Nanobody variants against a Pseudomonas HEAT repeat protein

The surface covered by this nanobody was a mostly helical patch on a HEAT repeat domain-containing protein from Pseudomonas aeruginosa. Leucines and prolines made part of it greasy, while glutamates and a loop aspartate added negative charge.

The target sequence was: MTCENATLPEILELSPRLEDADPGVRRLALIELADLELPEALPLLVAALRGDPDPGVRGEAARLLEAWEEDAVVDALSTLSFSYPRRA

The starting nanobody, 123 residues long, was: EVQLLESGGGEVQPGGSLRLSCAASGFTFSTLLMSWYRQAPGKQREWVSTIFSIGVILYAESVKGRFTISRDNAKNTLYLQMSSLRAEDTAVYYCATASRPGSSSSGPYKEYWGQGTLVTVKP

Backbone model:
């Protein structure tokens, strides 16, 4: 848990929008999530890239992840508790 | 009507284990994130863990390595396996979710909370 100006509670308030039925809402939520600059955002961005059904949302996740250092992405993947993306 | 009902709370010794359950009804369980929160006497409600519908899991730092969140979508049930319990884990535990009423993409999100189940870790 961080105590900087962007905190884990802010991620939690964004959380329902990350799973909205509307891909436009999900895409905007990812942008807001990335702006928080919290390490907890990385697993959510990676999950969207790997598993969101909308190519626009996947493309946005990819662009947002490009701004992150490779070491931070690797750390997020190693600490992330994934299940498989939405049932195949 | 959305309903969430926690169970499984009780008294335990330090270092002990408990498994909490949250039975859910009145919504499509598999499509929403589910969370656990807790509130100790005299303190603000504190986030514990969230499991997203896509399988991402987040934990509060204070519980990482000791608590495991999971869900069984066939049973519409959320779980929290708690181990290595400490006195500071004593609290009423709530399950929660949020969704938009109806299917509108423009409405505000509404929070839904269970009634809570008490976990007491003896000093």
């Amino acid at each position: 848990m961080t105590c900087e100006n962007a905190t884990l509670p802010e991620i939690l308030e964004l959380s329902p929008r990350l799973e909205d039925a509307d891909p436009g809402v999900r895409r905007l939520a990812l942008i807001e999530l990335a702006d928080l600059e919290l390490p907890e955002a990385l697993p959510l961005l990676v999950a969207a890239l790997r598993g969101d059904p909308d190519p626009g949302v996947r493309g946005e996740a990819a662009r947002l992840l490009e701004a992150w250092e490779e070491d931070a992405v690797v750390d997020a993947l190693s600490t992330l508790s994934f299940s498989y993306p939405r049932r195949a | 009507e959305v309903q969430l009902l926690e169970s499984g709370g009780g008294e335990v010794q330090p270092g002990g284990s408990l498994r909490l359950s949250c039975a859910a009804s009145g919504f499509t369980f598999s499509t929403l994130l589910m969370s656990w929160y807790r509130q100790a006497p005299g303190k603000q409600r504190e986030w514990v863990s969230t499991i997203f519908s896509i399988g991402v899991i987040l934990y509060a730092e204070s519980v990482k390595g000791r608590f495991t969140i999971s869900r069984d979508n066939a049973k519409n049930t959320l779980y929290l396996q708690m181990s290595s319990l400490r006195a500071e884990d004593t609290a009423v535990y709530y399950c929660a979710t949020a969704s938009r009423p109806g299917s509108s993409s423009s409405g505000p999100y509404k929070e839904y909370w269970g009634q809570g189940t008490l976990v007491t870790v003896k000093p």

Every structure and binding effect here was computed, not measured. Numbering runs sequentially along each chain, not by an antibody scheme. Each variant was made from the current lead, the best design so far, and compared with it.

The first variant paired F52V in the binder's CDR2 loop with S105I in CDR3, and was predicted to bind less tightly than the start. Phe52 had rested against the target's Ser15, Glu19 and Leu44, while Ser105 only grazed its Asp20. The variant had no reliable pose. Losing the broad ring was the likelier cause, though the swaps were not separated.

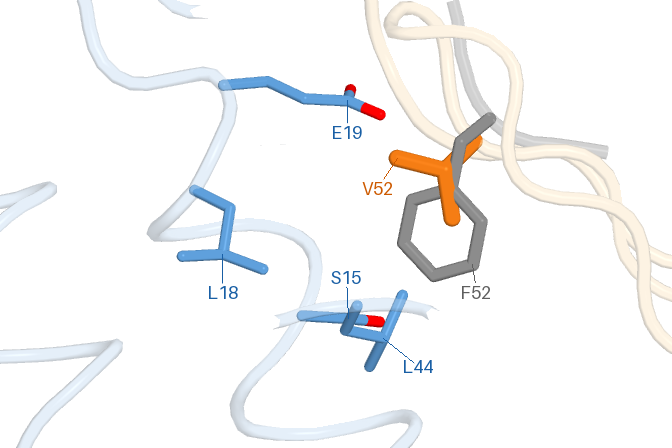
F52V, with the old side chain in gray, the new in orange, and target Ser15, Leu18, Glu19 and Leu44 in blue. Dashes in these pictures mark polar contacts in a single prediction; some don't hold up in repeat predictions, and the text doesn't count them.

Modeling suggested that L33N in CDR1 with R100S in CDR3 loosened binding. Leu33 had leaned on target Ser15 and Pro16 and made a backbone hydrogen bond to Glu19, and Arg100 had formed a salt bridge with target Asp20. With both a greasy side chain and a positive charge gone, no clear binding position emerged.

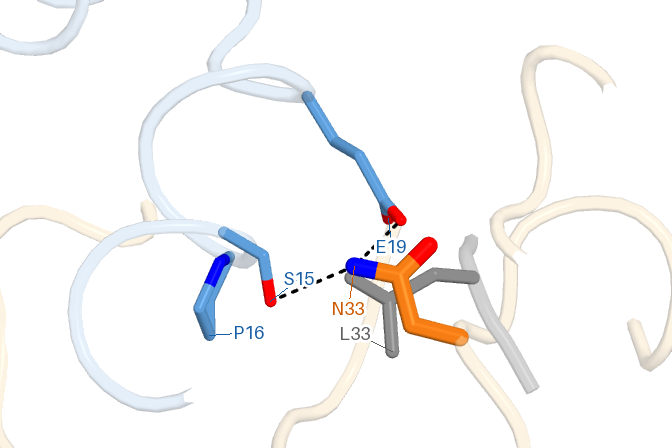
L33N beside target Ser15, Pro16 and Glu19.

When the binder took on F52H and I57Y, both in CDR2, its predicted engagement was impaired. Ile57 had made no lasting contact, whereas histidine put a smaller, more polar ring where Phe52 had met target Leu44. That may have mattered, but the pose was too uncertain to tell.

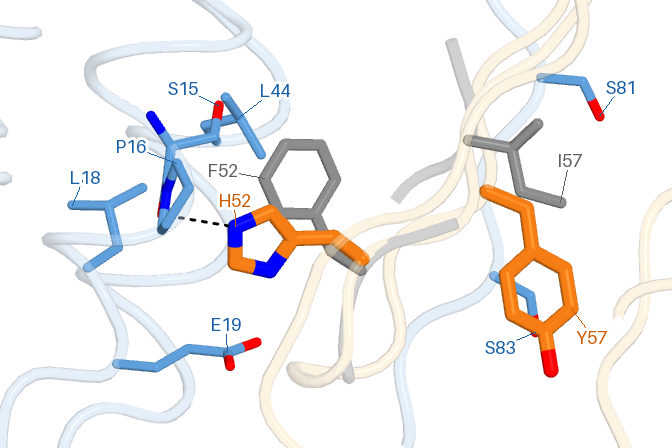
F52H and I57Y with target Ser15, Glu19, Leu44, Ser81 and Ser83.

The I54T variant, in CDR2, was predicted to bind more tightly and became the current lead. Threonine lay against target Ala47 just as isoleucine had, and the binder shifted its pose. A smaller, more polar side chain may have let it settle better, but the unchanged contact did not explain the gain.

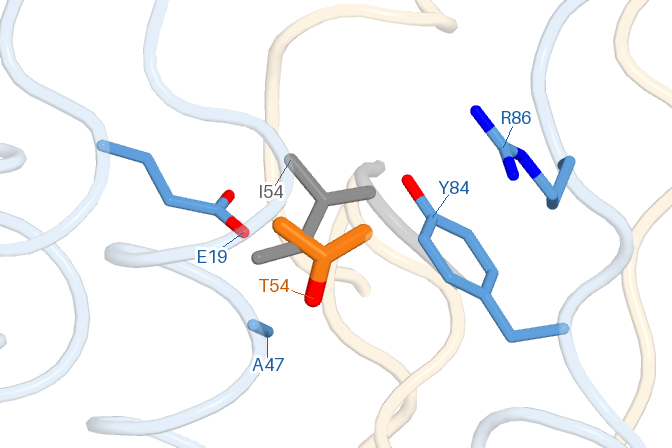
I54T with target Glu19, Ala47, Tyr84 and Arg86.

The modeled complex suggested that S53Q in CDR2 with S105Y loosened binding. Ser53 had held target Glu19 through both backbone and side-chain hydrogen bonds. Glutamine kept the backbone bond but otherwise only lay against the glutamate, perhaps being too long to line up. Tyr105 also lost serine's faint touch on target Val25.

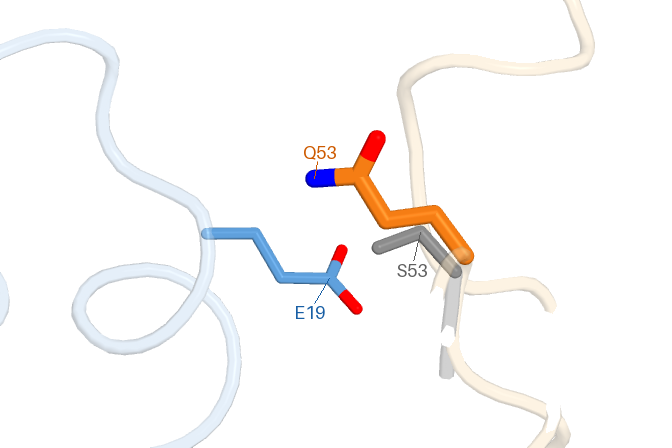
S53Q beside target Glu19.

With L32K in CDR1 and Y109R in CDR3, engagement was expected to be severely impaired. Leu32 had only brushed target Glu19, but Tyr109 had pressed on target Pro16 and Arg17 and hydrogen-bonded to Asp20. The variant could not be placed reliably. Arginine might suit an aspartate, but here it removed a ring and probably brought like charge near target Arg17.

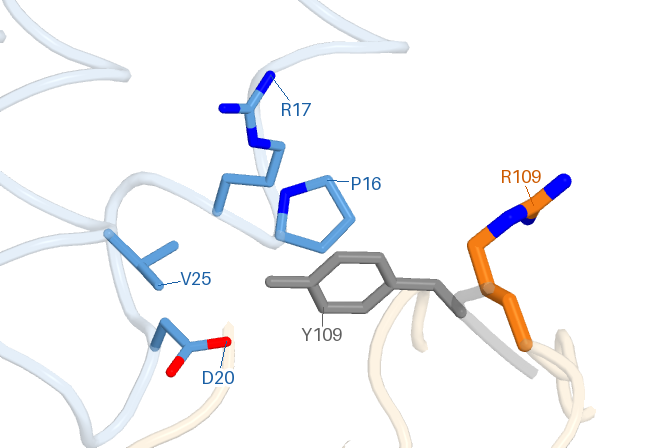
Y109R, laid onto the earlier pose, with target Pro16, Arg17, Asp20 and Val25.

The Y109F variant was predicted to bind far less tightly than the current lead. This swap kept the ring and removed only the hydroxyl, yet left no dependable pose. The hydrogen bond to target Asp20 therefore looked central to what the tyrosine offered.

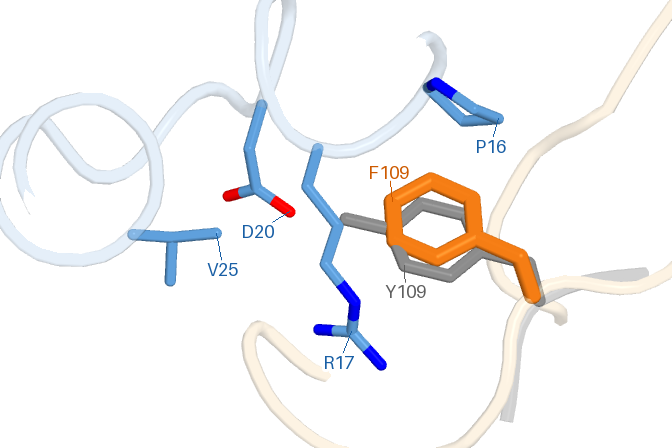
Y109F with target Pro16, Arg17, Asp20 and Val25.

Modeling suggested that L58P in CDR2 loosened binding greatly. In the current lead, Leu58 lay against target Glu40, and the variant had no clear pose. Proline is shorter and lacks a backbone NH, so it may have both removed packing and distorted the strand.

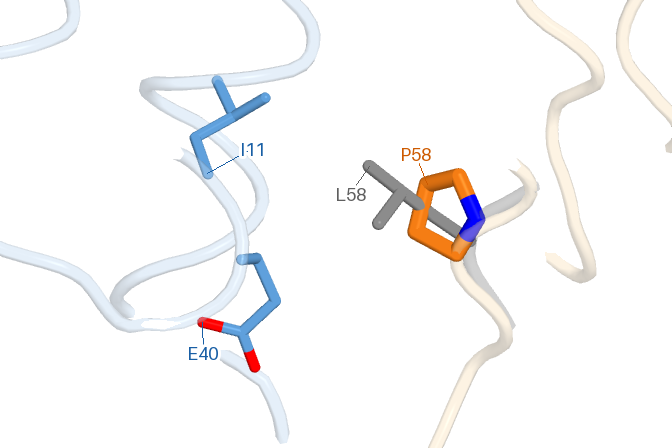
L58P, laid onto the earlier pose, with target Ile11 and Glu40.

When the binder took on T54V and R100N, its computed engagement was impaired. Valine kept threonine's contact with target Ala47, but the salt bridge from Arg100 to target Asp20 dwindled to a faint touch by neutral asparagine. The lost charge pair was the more visible explanation, although threonine's hydroxyl may also have counted.

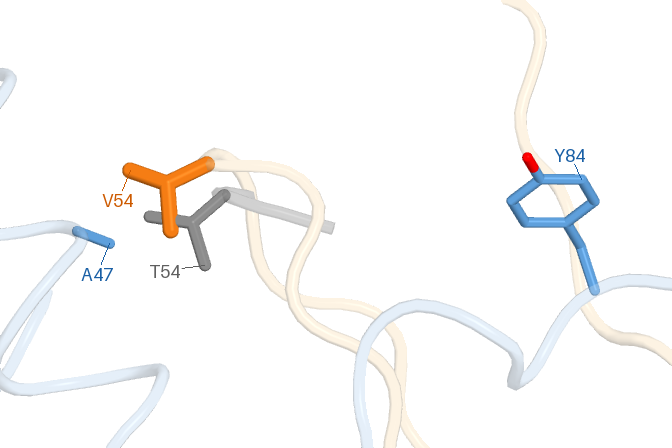
T54V with target Ala47 and Tyr84.

The variant carrying T54G and G55Y in CDR2 was predicted to bind far less tightly. Thr54 had sat on target Ala47 and Gly55 had just reached target Tyr84, and the new contacts could not be trusted. Moving a glycine and adding a bulky ring may have reshaped the loop's turn.

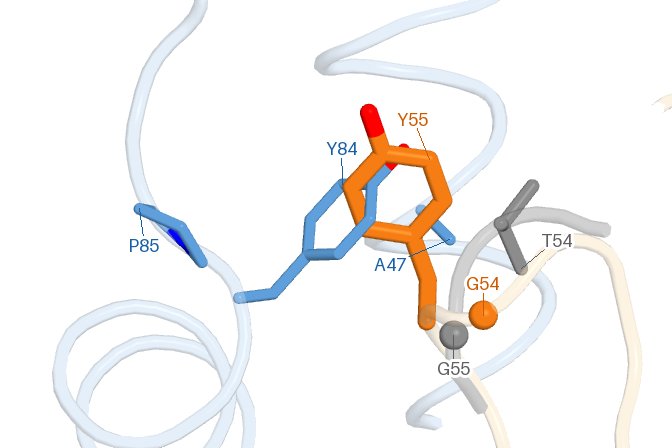
T54G and G55Y, laid onto the earlier pose, with target Ala47, Tyr84 and Pro85.

The modeled complex suggested that L33P with A98S in CDR3 tightened binding greatly, and both swaps joined the current lead. Leu33 had touched target Ser15 and made a backbone hydrogen bond to Glu19. Proline gave up that bond and nestled against both residues, while Ser98 kept alanine's contact with target Pro16. The pose shifted, so a stiffer CDR1 may have seated better, but neither swap could be credited alone.

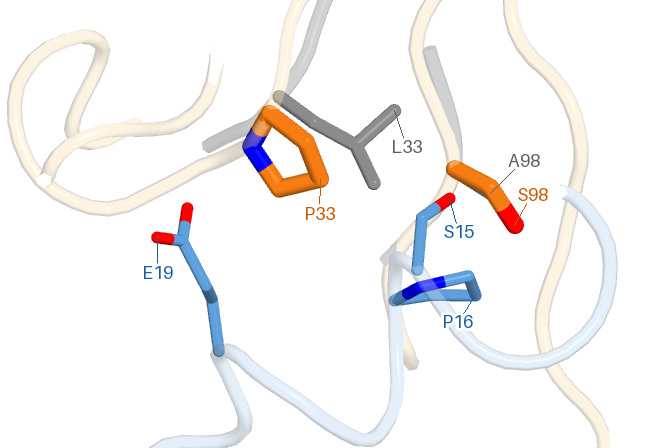
L33P and A98S with target Ser15, Pro16 and Glu19.

With Y59A in CDR2 and S99F in CDR3, engagement was expected to be enhanced, and this pair was carried forward too. Neither position touched the target consistently before or after, so the contacts did not explain the result.

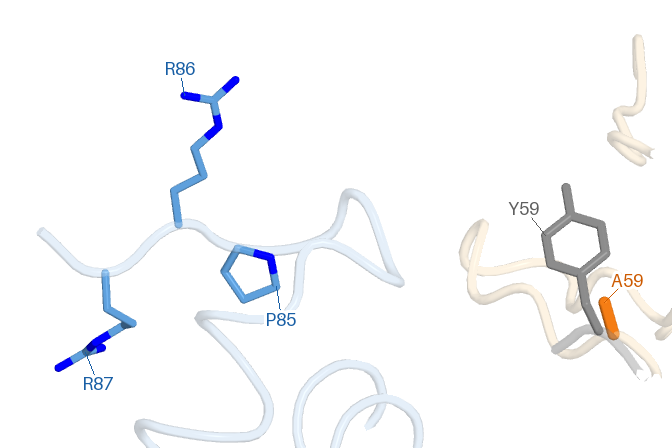
Y59A with target Pro85, Arg86 and Arg87.

The F52Y variant was predicted to bind about as tightly as the current lead, which stayed unchanged. Tyrosine kept the ring against target Ser15, Glu19 and Leu44 and added a hydrogen bond to Ser15. That bond may only have repaid the cost of taking the hydroxyl out of water.

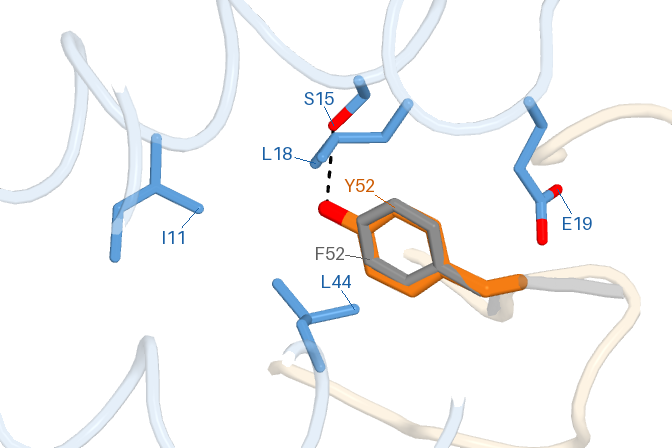
F52Y with target Ile11, Ser15, Leu18, Glu19 and Leu44.

Modeling suggested that L58Y loosened binding sharply. Leucine had fitted beside target Glu40, whereas the tyrosine variant found no convincing pose. Its larger, rigid side chain may have crowded that spot.

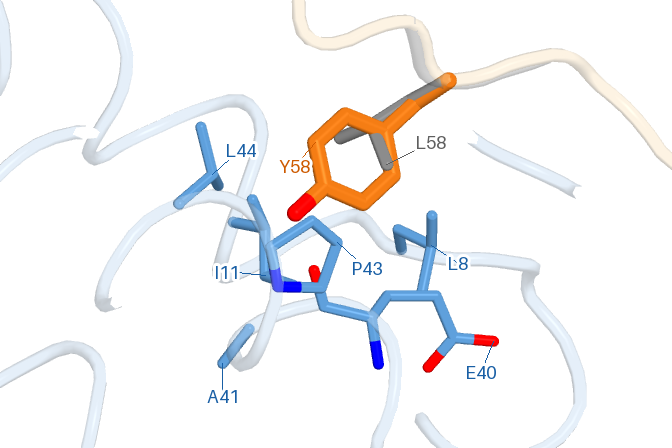
L58Y, laid onto the earlier pose, with target Leu8, Ile11, Glu40 and Leu44.

When the binder took on L32Y and P33L, its predicted engagement was impaired. Tyr32 brushed target Glu19 much as leucine had. The restored Leu33 touched target Ser15 and Pro16 and traded proline's packing on Glu19 for the backbone hydrogen bond. This fitted a preference for proline at binder position 33, though L32Y could have contributed.

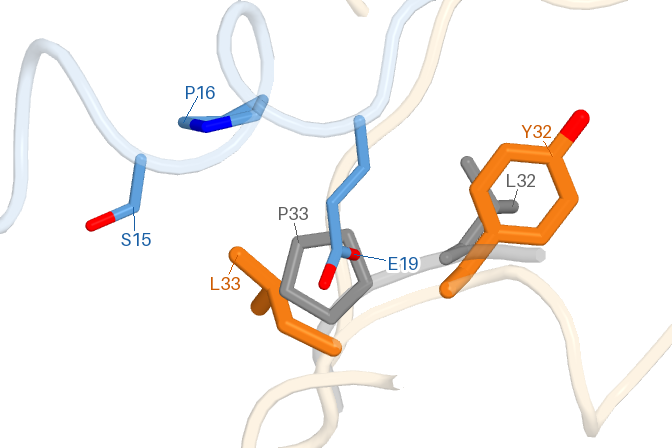
P33L and L32Y with target Ser15, Pro16 and Glu19.

The F52L variant was predicted to bind far less tightly. Leucine kept the position hydrophobic, yet no reliable pose remained. The surface formed by target Ser15, Glu19 and Leu44 apparently called for a broad, flat ring.

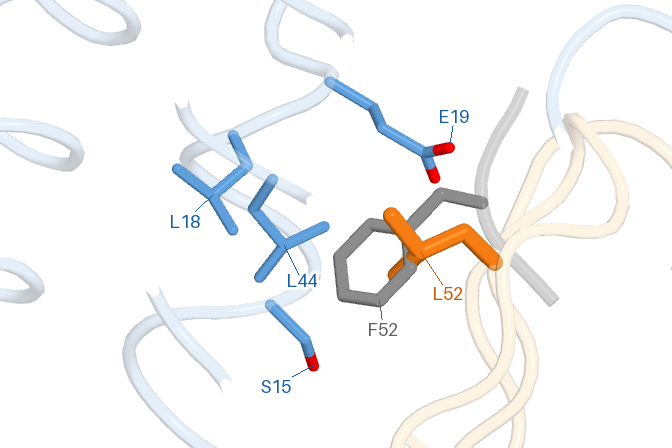
F52L with target Ser15, Leu18, Glu19 and Leu44.

The modeled complex suggested that F52H with L58F loosened binding. His52 kept phenylalanine's neighbors and added a hydrogen bond to target Ser15, while Phe58 left target Glu40 for Leu8, Ile11 and Leu44. These plausible contacts did not explain the loss, though histidine may have been too small or phenylalanine too bulky.

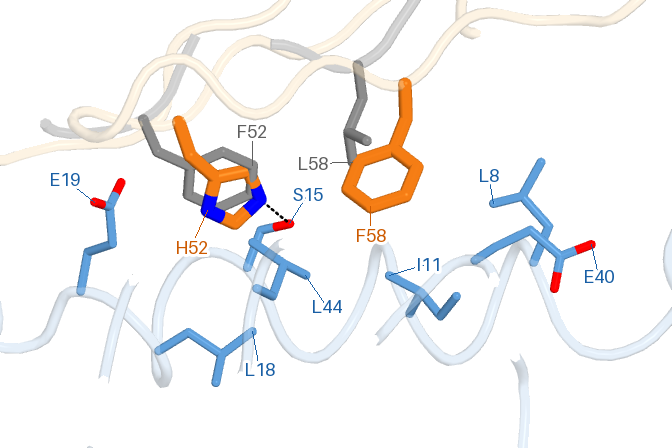
F52H and L58F with target Leu8, Ile11, Ser15, Glu19, Glu40 and Leu44.

The best design overall carried L33P, I54T, Y59A, A98S and S99F. It was predicted to bind far better than the start, with a confidently modeled interface.

Its sequence was: EVQLLESGGGEVQPGGSLRLSCAASGFTFSTLPMSWYRQAPGKQREWVSTIFSTGVILAAESVKGRFTISRDNAKNTLYLQMSSLRAEDTAVYYCATSFRPGSSSSGPYKEYWGQGTLVTVKP

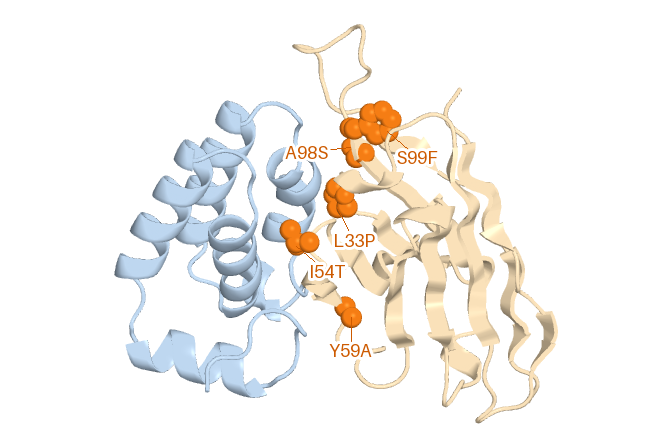
The whole final complex, with the target in pale blue, the binder in pale orange and side chains that differ from the start as orange spheres.

The predictions favored a binder that met the target's acidic residues precisely, with a short hydrogen-bond donor, Ser53, on Glu19, and both the charge of Arg100 and the hydroxyl of Tyr109 on Asp20. They also favored phenylalanine or tyrosine at binder position 52 and leucine at 58. Around these, framework Trp47 covered target Leu8 and Leu12, and Val56 covered target Pro43 and Leu44, though neither was varied. Threonine was preferred at binder position 54, as were Pro33 with Ser98 and, for unclear reasons, Ala59 with Phe99.

The same predictions argued against shrinking or removing the binder's ring at 52, dropping the hydroxyl at 109, and putting proline or a bulky aromatic at 58. On the weaker evidence of paired swaps, they also disfavored neutralizing Arg100, lengthening Ser53 and rebuilding the turn at 54 and 55.